A binder for this site on the tail fibers protein has to fit a surface made largely of loops, where exposed hydrophobic side chains lie close to charged and polar ones. The chemical problem is to cover the greasy parts while giving any polar group that loses its water a new partner.

The target sequence is: MPNFAEGTIKLRGRAENIKSALKYMFGAVENITIEEDTDGEIITFTTTDSYFYINGTKRAFINGKSFEINLDDDFLIIELNNFMQAWRAIPENYIEISEKFNVDIKIFTFEQGLEFTQEIEISKGKILKDITLKYDNYRWEVAFSNLGG

The starting design, a 92-residue minibinder, is: MSVYERLAKAINEAFNEYIASSKSKSKKSLANKMKNDSIQELYDDENAPDKELVREAREAYLLLKHLIGSEMPIEDLKKVRELEELIEEYEQ

This is the structural model for those sequences.
């Protein structure tokens, strides 16, 4: 069983582009239900799989059976807090999504086994930030991206 | 050889080449764990569509690339380069 990097993935951009990026990222066909409210602002994703697998691999996923996003503005940031990836976050996996759907992507993870964090930013299909920092047991606090990024 | 067999062999050879070349005990140990996990994942999906197998192999390559980091140039690691070349062949 791999060590997992755990954290947050955020998408920033036009509401329609974010919606399209998520559908592409999860390959929403057989195992995923997407329900929109009357106004199309609240979108609920539900999976019959164990997780929401990302880009056709079981090694990257959103941990959970359901999540909601609120697309209540034309340009916004959405956040998925239960992002998981085996061993480490891999910025290359998000270049195409960023370019194809014109969204910015920010990933922040914490890997407990080897005690490191990652901060990744991708915009216009380019990696703008890819920082890995070690932490140790002597730090009073460890940075996490999930709440304020 | 099948896509599965070619990718599994290439992954195994790439990781083993790095393990033999690295001077870092911790990176060697991690590389071996990543190798075994990656090959097991590929085996668990051996009957999956080729697209999924190629995606898993790309993931394994990227893990290795990031693990190597700046320790040595990938240009010096023939099997690592051959793994990416094989992946690229299937992605076309």
């Amino acid at each position: 069983m791999p060590n997992f990097a755990e954290g947050t993935i955020k998408l920033r951009g036009r509401a329609e582009n974010i919606k399209s990026a998520l559908k592409y990222m999860f390959g929403a066909v057989e195992n995923i239900t997407i329900e929109e409210d009357t106004d199309g602002e609240i979108i609920t994703f539900t999976t019959t799989d164990s997780y929401f697998y990302i880009n056709g691999t079981k090694r990257a996923f959103i941990n959970g059976k359901s999540f909601e996003i609120n697309l209540d503005d034309d340009f916004l940031i959405i956040e998925l807090n239960n992002f998981m990836q085996a061993w480490r976050a891999i910025p290359e996996n998000y270049i195409e999504i960023s370019e194809k759907f014109n969204v910015d992507i920010k990933i922040f993870t914490f890997e407990q086994g080897l005690e490191f964090t990652q901060e990744i930013e991708i915009s216009k299909g380019k990696i703008l930030k890819d920082i890995t920092l070690k932490y140790d047991n002597y730090r009073w606090e460890v940075a996490f991206s999930n709440l304020g990024g | 050889m099948s896509v599965y067999e070619r990718l599994a062999k290439a992954i195994n050879e790439a990781f083993n080449e790095y393990i033999a070349s690295s001077k870092s005990k911790s990176k060697k140990s991690l590389a071996n764990k990543m190798k075994n996990d990656s090959i097991q994942e590929l085996y668990d999906d051996e009957n999956a569509p080729d697209k999924e197998l190629v995606r898993e192999a790309r993931e394994a390559y990227l893990l290795l690339k990031h693990l190597i980091g700046s320790e040595m140039p990938i240009e010096d690691l023939k099997k690592v380069r051959e793994l990416e070349e094989l992946i690229e062949e299937y992605e076309q």

All structures here are generated by a model, and the effects on binding are predictions from scoring them, with nothing measured.

The binder meets the target with its second and third helices. From helix 2, Leu30, Lys33, Met34 and Asp37 surround the target's Trp87, while Glu41 and Asp45 reach its Arg59 and Lys58. From helix 3, Arg55, Glu59, Leu62, Leu63 and His66 run along the target's Asn55, Arg59 and the stretch from Gln85 to Asn93. Each round applies its mutations to the working design, the best so far, and is judged against it.

Round 1 makes Glu41Lys and Leu62Phe, and the modelled interface deteriorates sharply. No reliable pose emerges, so the new contacts are unknown. Glu41 lay against the target's Arg59, which could repel a lysine, and phenylalanine may be too bulky for Leu62's place beside the target's Ile90 and Glu92.

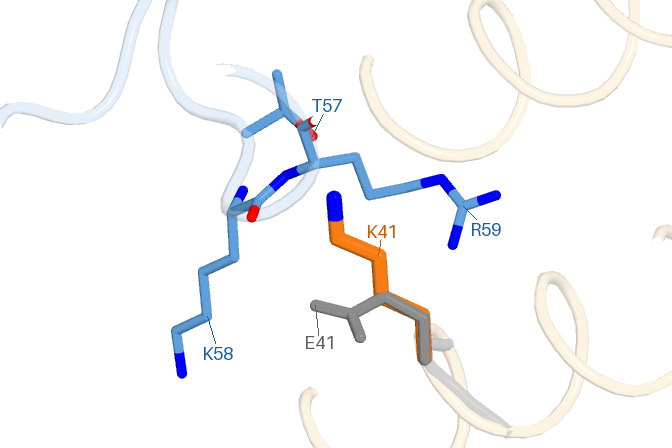
Glu41Lys laid onto the earlier pose near the target's Thr57, Lys58 and Arg59, with the old side chain gray, the new one orange and target residues blue. These views use one predicted model apiece and draw its polar contacts as dashes; the description keeps to bonds found in a majority of the models.

Round 2 brings Asp37Tyr and Glu56Gln, which are predicted to weaken binding greatly. In helix 2, Asp37 formed a salt bridge with the target's Arg59 and a hydrogen bond to its Trp87; tyrosine covers the same area but makes neither. Gln56 gains a backbone hydrogen bond to Arg59, and the binder's Glu59 adds polar contacts, apparently without making up the loss.

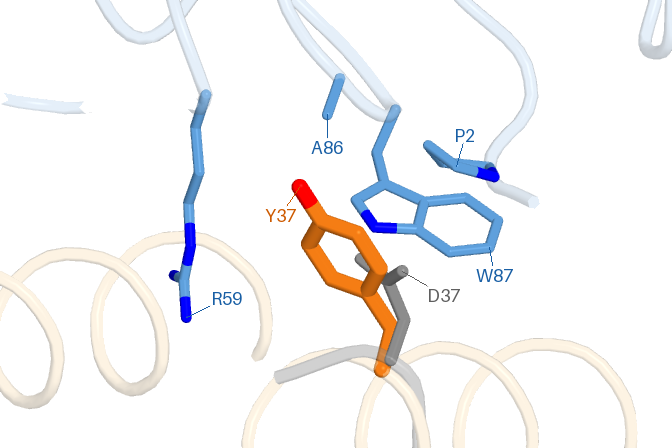
Asp37Tyr among the target's Pro2, Arg59, Ala86 and Trp87.

With Lys33Ala and Ser38Asn in round 3, computed binding goes up. Lys33 rested against the target's Trp87, which alanine only grazes. Asn38, like the serine, just brushes the target's Arg59, and now Trp87 too. These contacts do not explain the gain, though removing a positive charge near an arginine-bearing surface could help. Both mutations enter the working design.

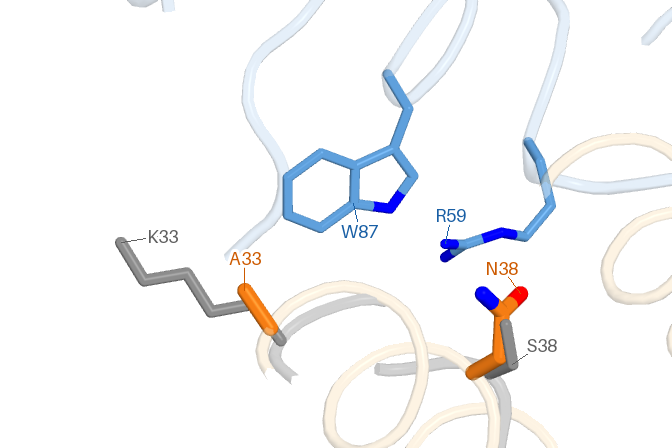
Ser38Asn and Lys33Ala beside the target's Arg59 and Trp87.

Round 4 tries Ala48Asp and His66Tyr, and the variant is inferior by the score. Position 48 is in a loop and has no lasting target contact in either form. His66, in helix 3, hydrogen-bonded to the target's Arg88 and Glu92, whereas the longer tyrosine keeps only the Glu92 bond. The binder's Glu59 also loses its bond to the target's Gln85. The pair is dropped.

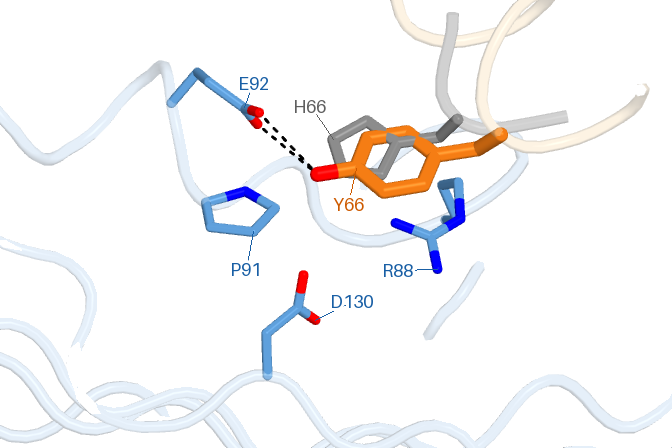
His66Tyr with the target's Arg88, Pro91, Glu92 and Asp130.

In round 5, Arg55Trp and Leu62Ile make the modelled interaction much weaker. Isoleucine retains the leucine's contacts with the target's Ile90 and Glu92. Tryptophan lies along the target loop from Gly56 to Lys58, but gives up the arginine's hydrogen bond to the backbone of Asn55, and the binder's Glu59 again releases Gln85. Extra surface seems a poor substitute for these bonds.

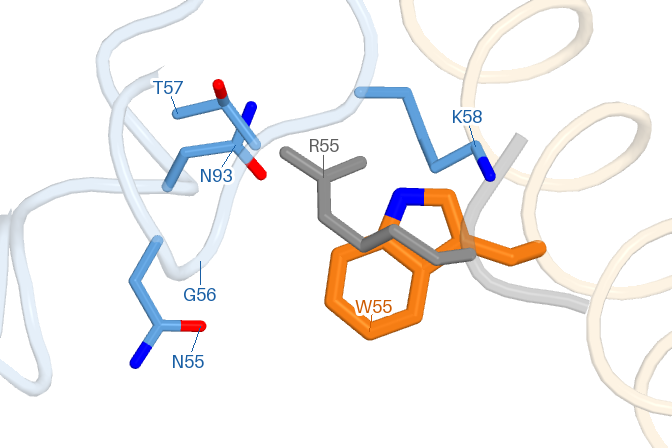
Arg55Trp against the target's Asn55 to Lys58 and Asn93.

Glu59Arg and His66Leu follow in round 6, and computed binding falls steeply. The model cannot place this variant with confidence. The binder's Glu59 had hydrogen-bonded to the target's Gln85 and Asn93 while lying against its Arg59, so the mutation probably brings like charges together. Leucine, meanwhile, cannot supply either of His66's side-chain bonds.

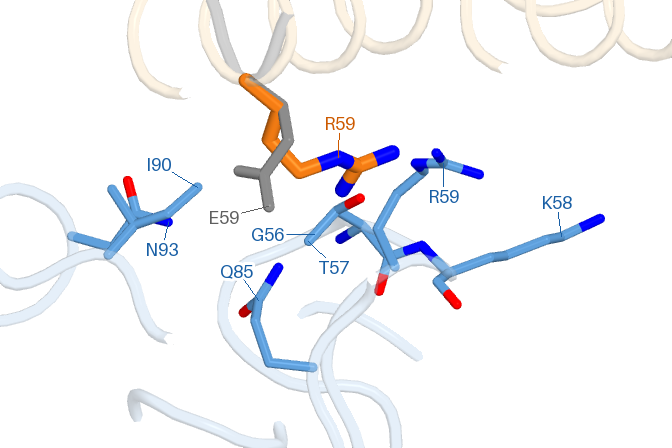
Glu59Arg laid onto the earlier pose near the target's Arg59, Gln85, Ile90 and Asn93.

Round 7 introduces Glu41Gln and Glu52Phe, and the modelled interface improves. Gln41 stays against the target's Arg59, with a hydrogen bond in place of the glutamate's salt bridge. Glu52, in helix 3, had no regular partner, but phenylalanine lies against the target's Lys58, whose long hydrocarbon stem and charged tip can both suit an aromatic ring. The binder's Arg55 also bonds to the target's Asn93. Both mutations are carried forward, their separate contributions unknown.

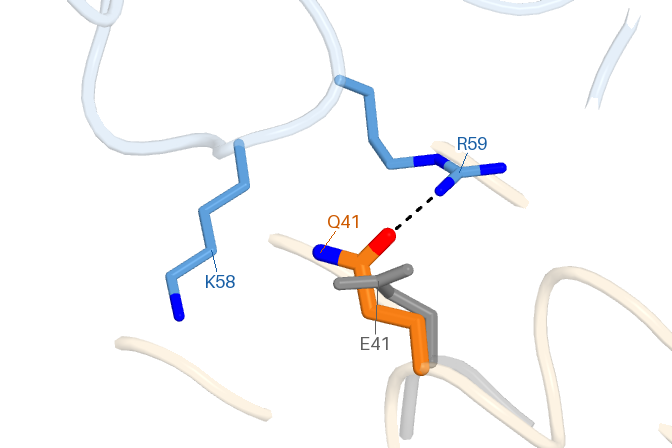
Glu41Gln next to the target's Lys58 and Arg59.

Round 8 pairs Glu59Val with His66Val, and the result is far inferior by the score. The valines keep contact only with the target's Arg59 and Arg88, respectively, and the four hydrogen bonds of the original residues vanish. The binder's Phe52 and Arg55 lose contacts as well, suggesting that short nonpolar side chains here loosen the seating of helix 3.

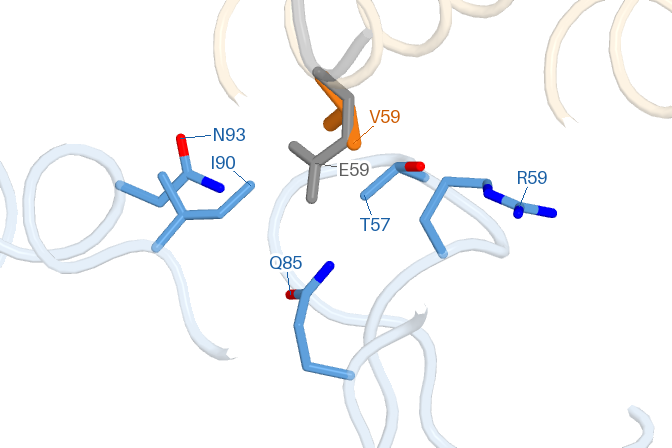
Glu59Val with the target's Thr57, Arg59, Gln85, Ile90 and Asn93.

Leu30Tyr and Asp37Trp, in round 9, send computed binding far down. Tyr30 keeps the leucine's contacts with the target's Trp87 and Leu114, reaches Asn3 and Glu111, and bonds to the Trp87 backbone. Trp37, however, forfeits both of the aspartate's polar links, and the binder's Gln41 and Asp45 let go of the target's Arg59 and Lys58. Several new contacts appear elsewhere, but the disrupted polar network probably counts for more.

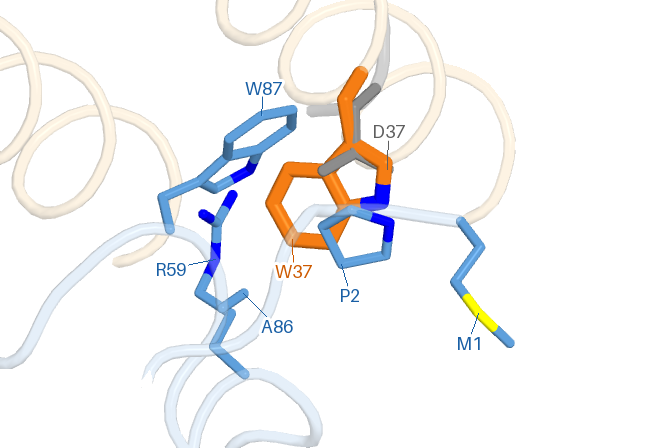
Asp37Trp among the target's Met1, Pro2, Arg59, Ala86 and Trp87.

Round 10 tests Ala33Leu and Asp37Asn, and the modelled interaction gets markedly weaker. Leucine hardly reaches the target's Trp87, just like the alanine. Asparagine preserves the aspartate's shape and hydrogen-bonds to both Arg59 and Trp87 on the target, but cannot form a salt bridge. That points to the charge at position 37, although Leu33 and the binder's looser Gln41 contact may contribute.

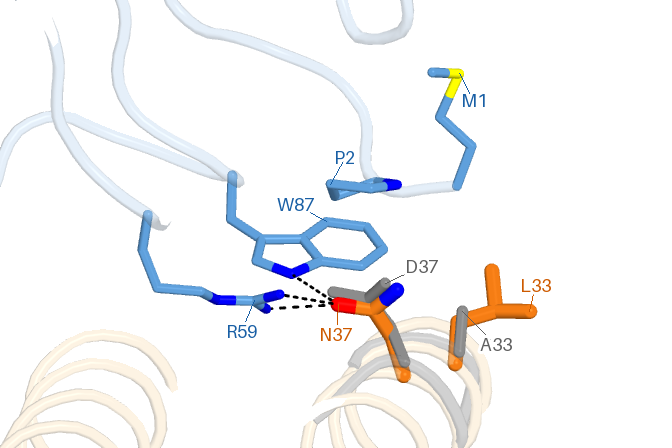
Asp37Asn and Ala33Leu near the target's Met1, Pro2, Arg59 and Trp87.

For Met34Phe and Arg55Tyr in round 11, the prediction is much weaker binding, with no trustworthy pose to inspect. Flexible Met34 lay against the target's Trp87, and Arg55 bonded to its Asn55 backbone and Asn93. Either rigid ring might fit badly, but the cause cannot be traced.

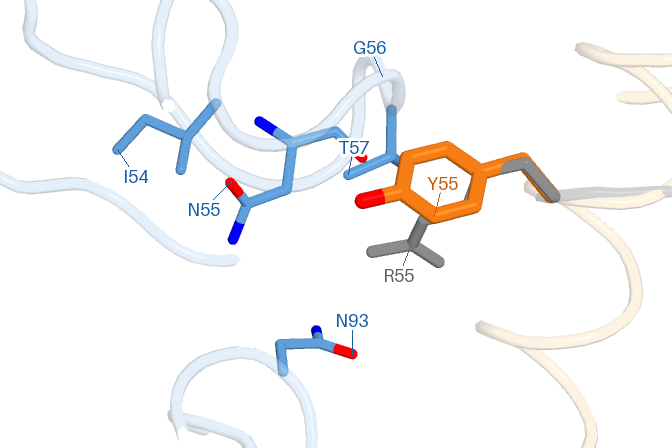
Arg55Tyr laid onto the earlier pose near the target's Ile54 to Thr57 and Asn93.

Round 12 combines Met34Ala and Leu62His, and the modelled interface deteriorates badly. Alanine still touches the target's Trp87, though with less side chain to offer. Histidine gains a hydrogen bond to the target's Asn93 but leaves Ile90, the leucine's hydrophobic partner. The binder's Asp37 and Gln41 each lose a hydrogen bond too, so thinner nonpolar packing may unsettle the polar contacts nearby.

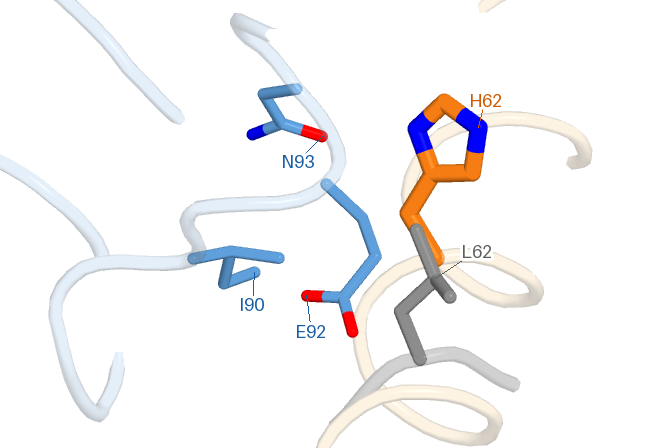
Leu62His beside the target's Ile90, Glu92 and Asn93.

In round 13, Asp37Phe and Leu63Gln are predicted to weaken binding severely. Phe37 makes only glancing contact with the target's Trp87 and has no salt bridge. Leu63, in helix 3, spanned the target's Trp87, Arg88 and Ile90, of which polar glutamine keeps only Trp87. The binder shifts, breaking the links from its Gln41, Asp45 and Phe52 to the target's Arg59 and Lys58.

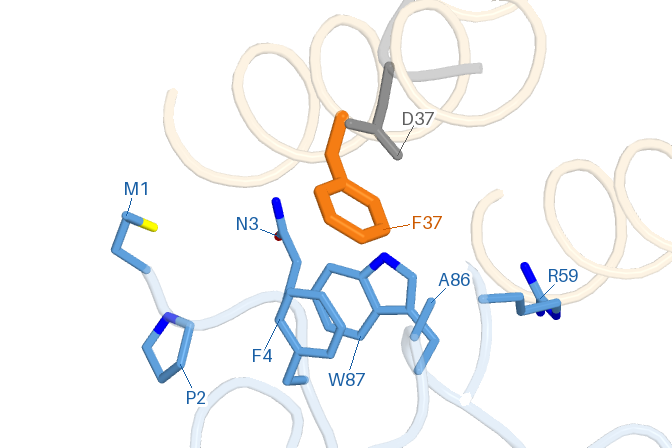
Asp37Phe with the target's Met1 to Phe4, Arg59, Ala86 and Trp87.

Arg55Thr and Glu56Trp come in round 14, and computed binding goes down. Threonine seems too short for the arginine's bonds and scarcely meets the target's Asn55. In the working design, Glu56 bonds to the target's Thr57 and the backbone of Lys58; tryptophan trades these for one bond to the Gly56 backbone. The binder's Gln41 switches from Arg59 to Thr57 and Lys58, and Phe52 loses its contact.

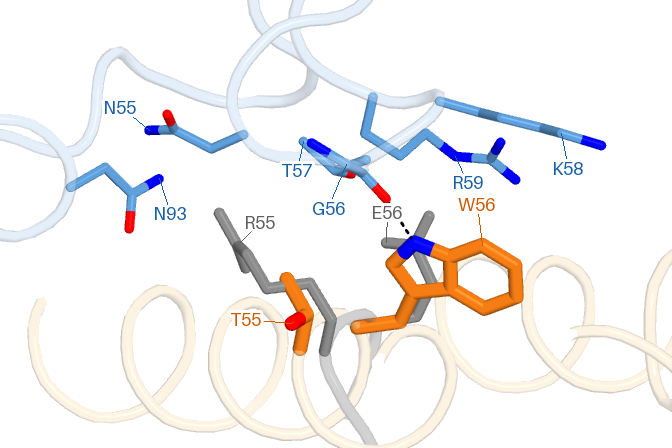
Glu56Trp and Arg55Thr along the target's Asn55 to Arg59 and Asn93.

Round 15 makes Phe52Leu and Arg55Tyr, a combination that is inferior by the score. Tyrosine does hydrogen-bond to the target's Asn55 and Asn93, so a ring can be accommodated here. Leucine, however, moves from the target's Lys58 to Gly56 and Thr57, and the binder's Asp45 and Glu56 lose their bonds to that lysine. Releasing Lys58 is a plausible cost, though either mutation could cause it.

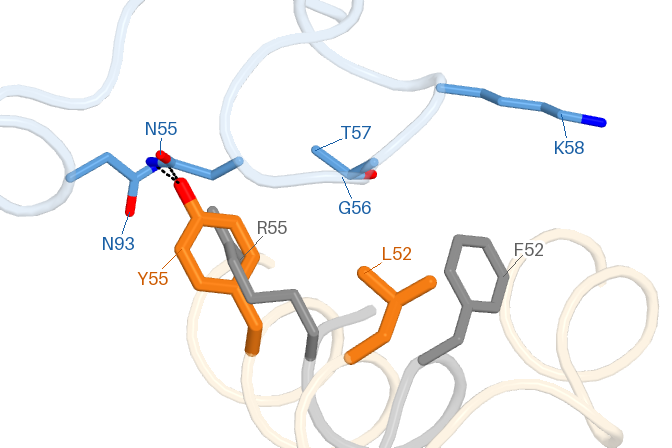
Arg55Tyr and Phe52Leu near the target's Asn55 to Lys58 and Asn93.

With Asn38Asp and Arg55Ser in round 16, the modelled interaction gets far weaker. Asp38 adds a salt bridge to the target's Arg59, but the binder's Gln41 loses its bond to the same residue. Serine only skims the target's Asn55 and Gly56, while the binder's Phe52 leaves Lys58 and Glu56 loses its Thr57 bond. As with threonine, a short side chain at 55 appears to leave this loop poorly held.

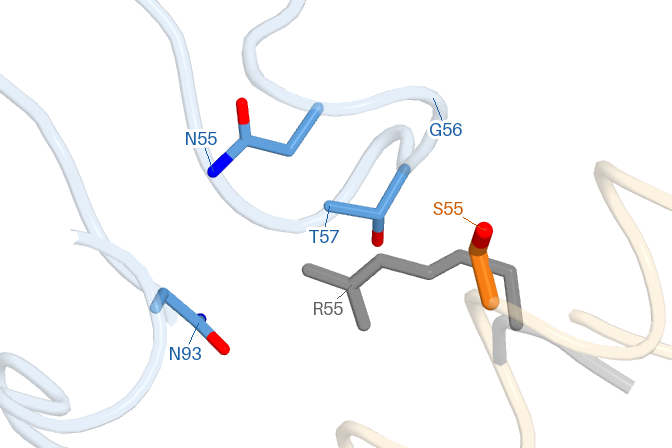
Arg55Ser facing the target's Asn55, Gly56, Thr57 and Asn93.

Round 17 applies Glu59Lys and His66Tyr, and computed binding drops heavily. The binder's placement is too uncertain to read contacts from. Tyr66 gave a usable pose in round 4, on an earlier design, so suspicion falls on lysine, which would put a positive charge beside the target's Arg59 and remove the acceptor for Gln85 and Asn93.

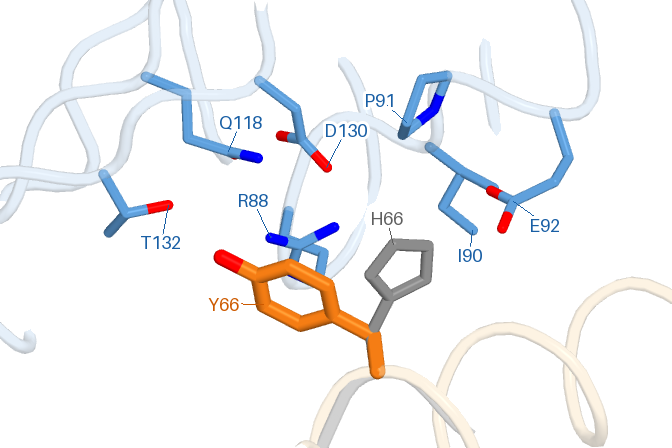
His66Tyr laid onto the earlier pose near the target's Arg88, Ile90, Pro91 and Glu92.

Round 18 tries Asn32Asp and Gln41Glu, and the modelled interface deteriorates. Position 32, in helix 2, has no consistent target contact either way. Glu41 restores the salt bridge to the target's Arg59, yet the binder's Phe52 comes off Lys58. The result fits a preference for glutamine at 41, although the added charge at 32 could also matter.

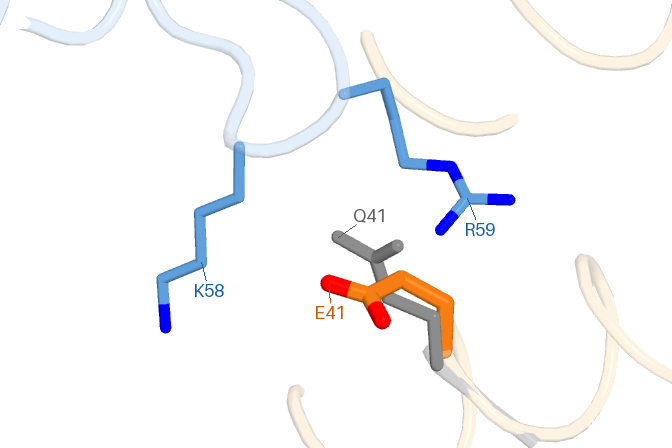
Gln41Glu beside the target's Lys58 and Arg59.

The best design overall is the one from round 7, carrying Lys33Ala, Ser38Asn, Glu41Gln and Glu52Phe. Its modelled interface is confidently placed and far superior to the starting one by the score.

Its sequence is: MSVYERLAKAINEAFNEYIASSKSKSKKSLANAMKNDNIQQLYDDENAPDKFLVREAREAYLLLKHLIGSEMPIEDLKKVRELEELIEEYEQ

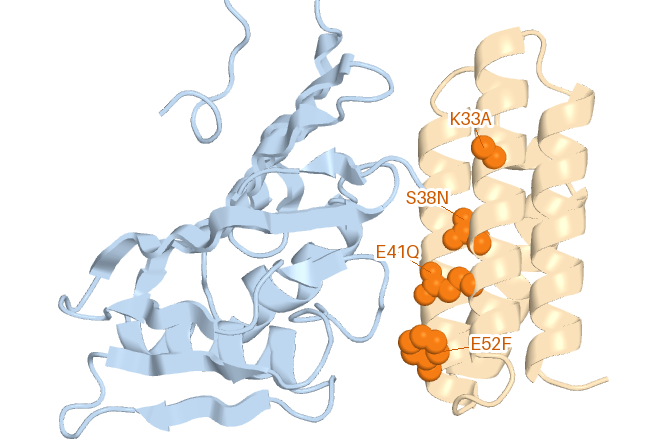
The whole final complex, with the target pale blue, the binder pale orange and side chains that differ from the start as orange spheres.

Because the mutations came in pairs, preferences at single positions remain inferences. The predictions favor a binder that covers the target's Trp87 and Ile90 with aliphatic side chains, supplied by Leu30, Met34, Leu62 and Leu63. Around the target's Arg59 they favor acids at binder positions 37 and 59, with neutral amides at 38 and 41 and a small alanine nearby at 33. The target's loop from Asn55 to Lys58 is best served in the models by the salt bridge of Asp45, the ring of Phe52, and the long hydrogen-bonding side chains of Arg55 and Glu56. His66 completes the interface by bonding to both Arg88 and Glu92 on the target.

The predictions disfavor positive charges facing the target's Arg59, aromatic or neutral replacements for the binder's Asp37, short side chains at 55, nonpolar ones at 59 and 66, and polar ones at 62 and 63. Variants that add bulk or another salt bridge while disturbing the existing hydrogen bonds are generally computed to bind less well.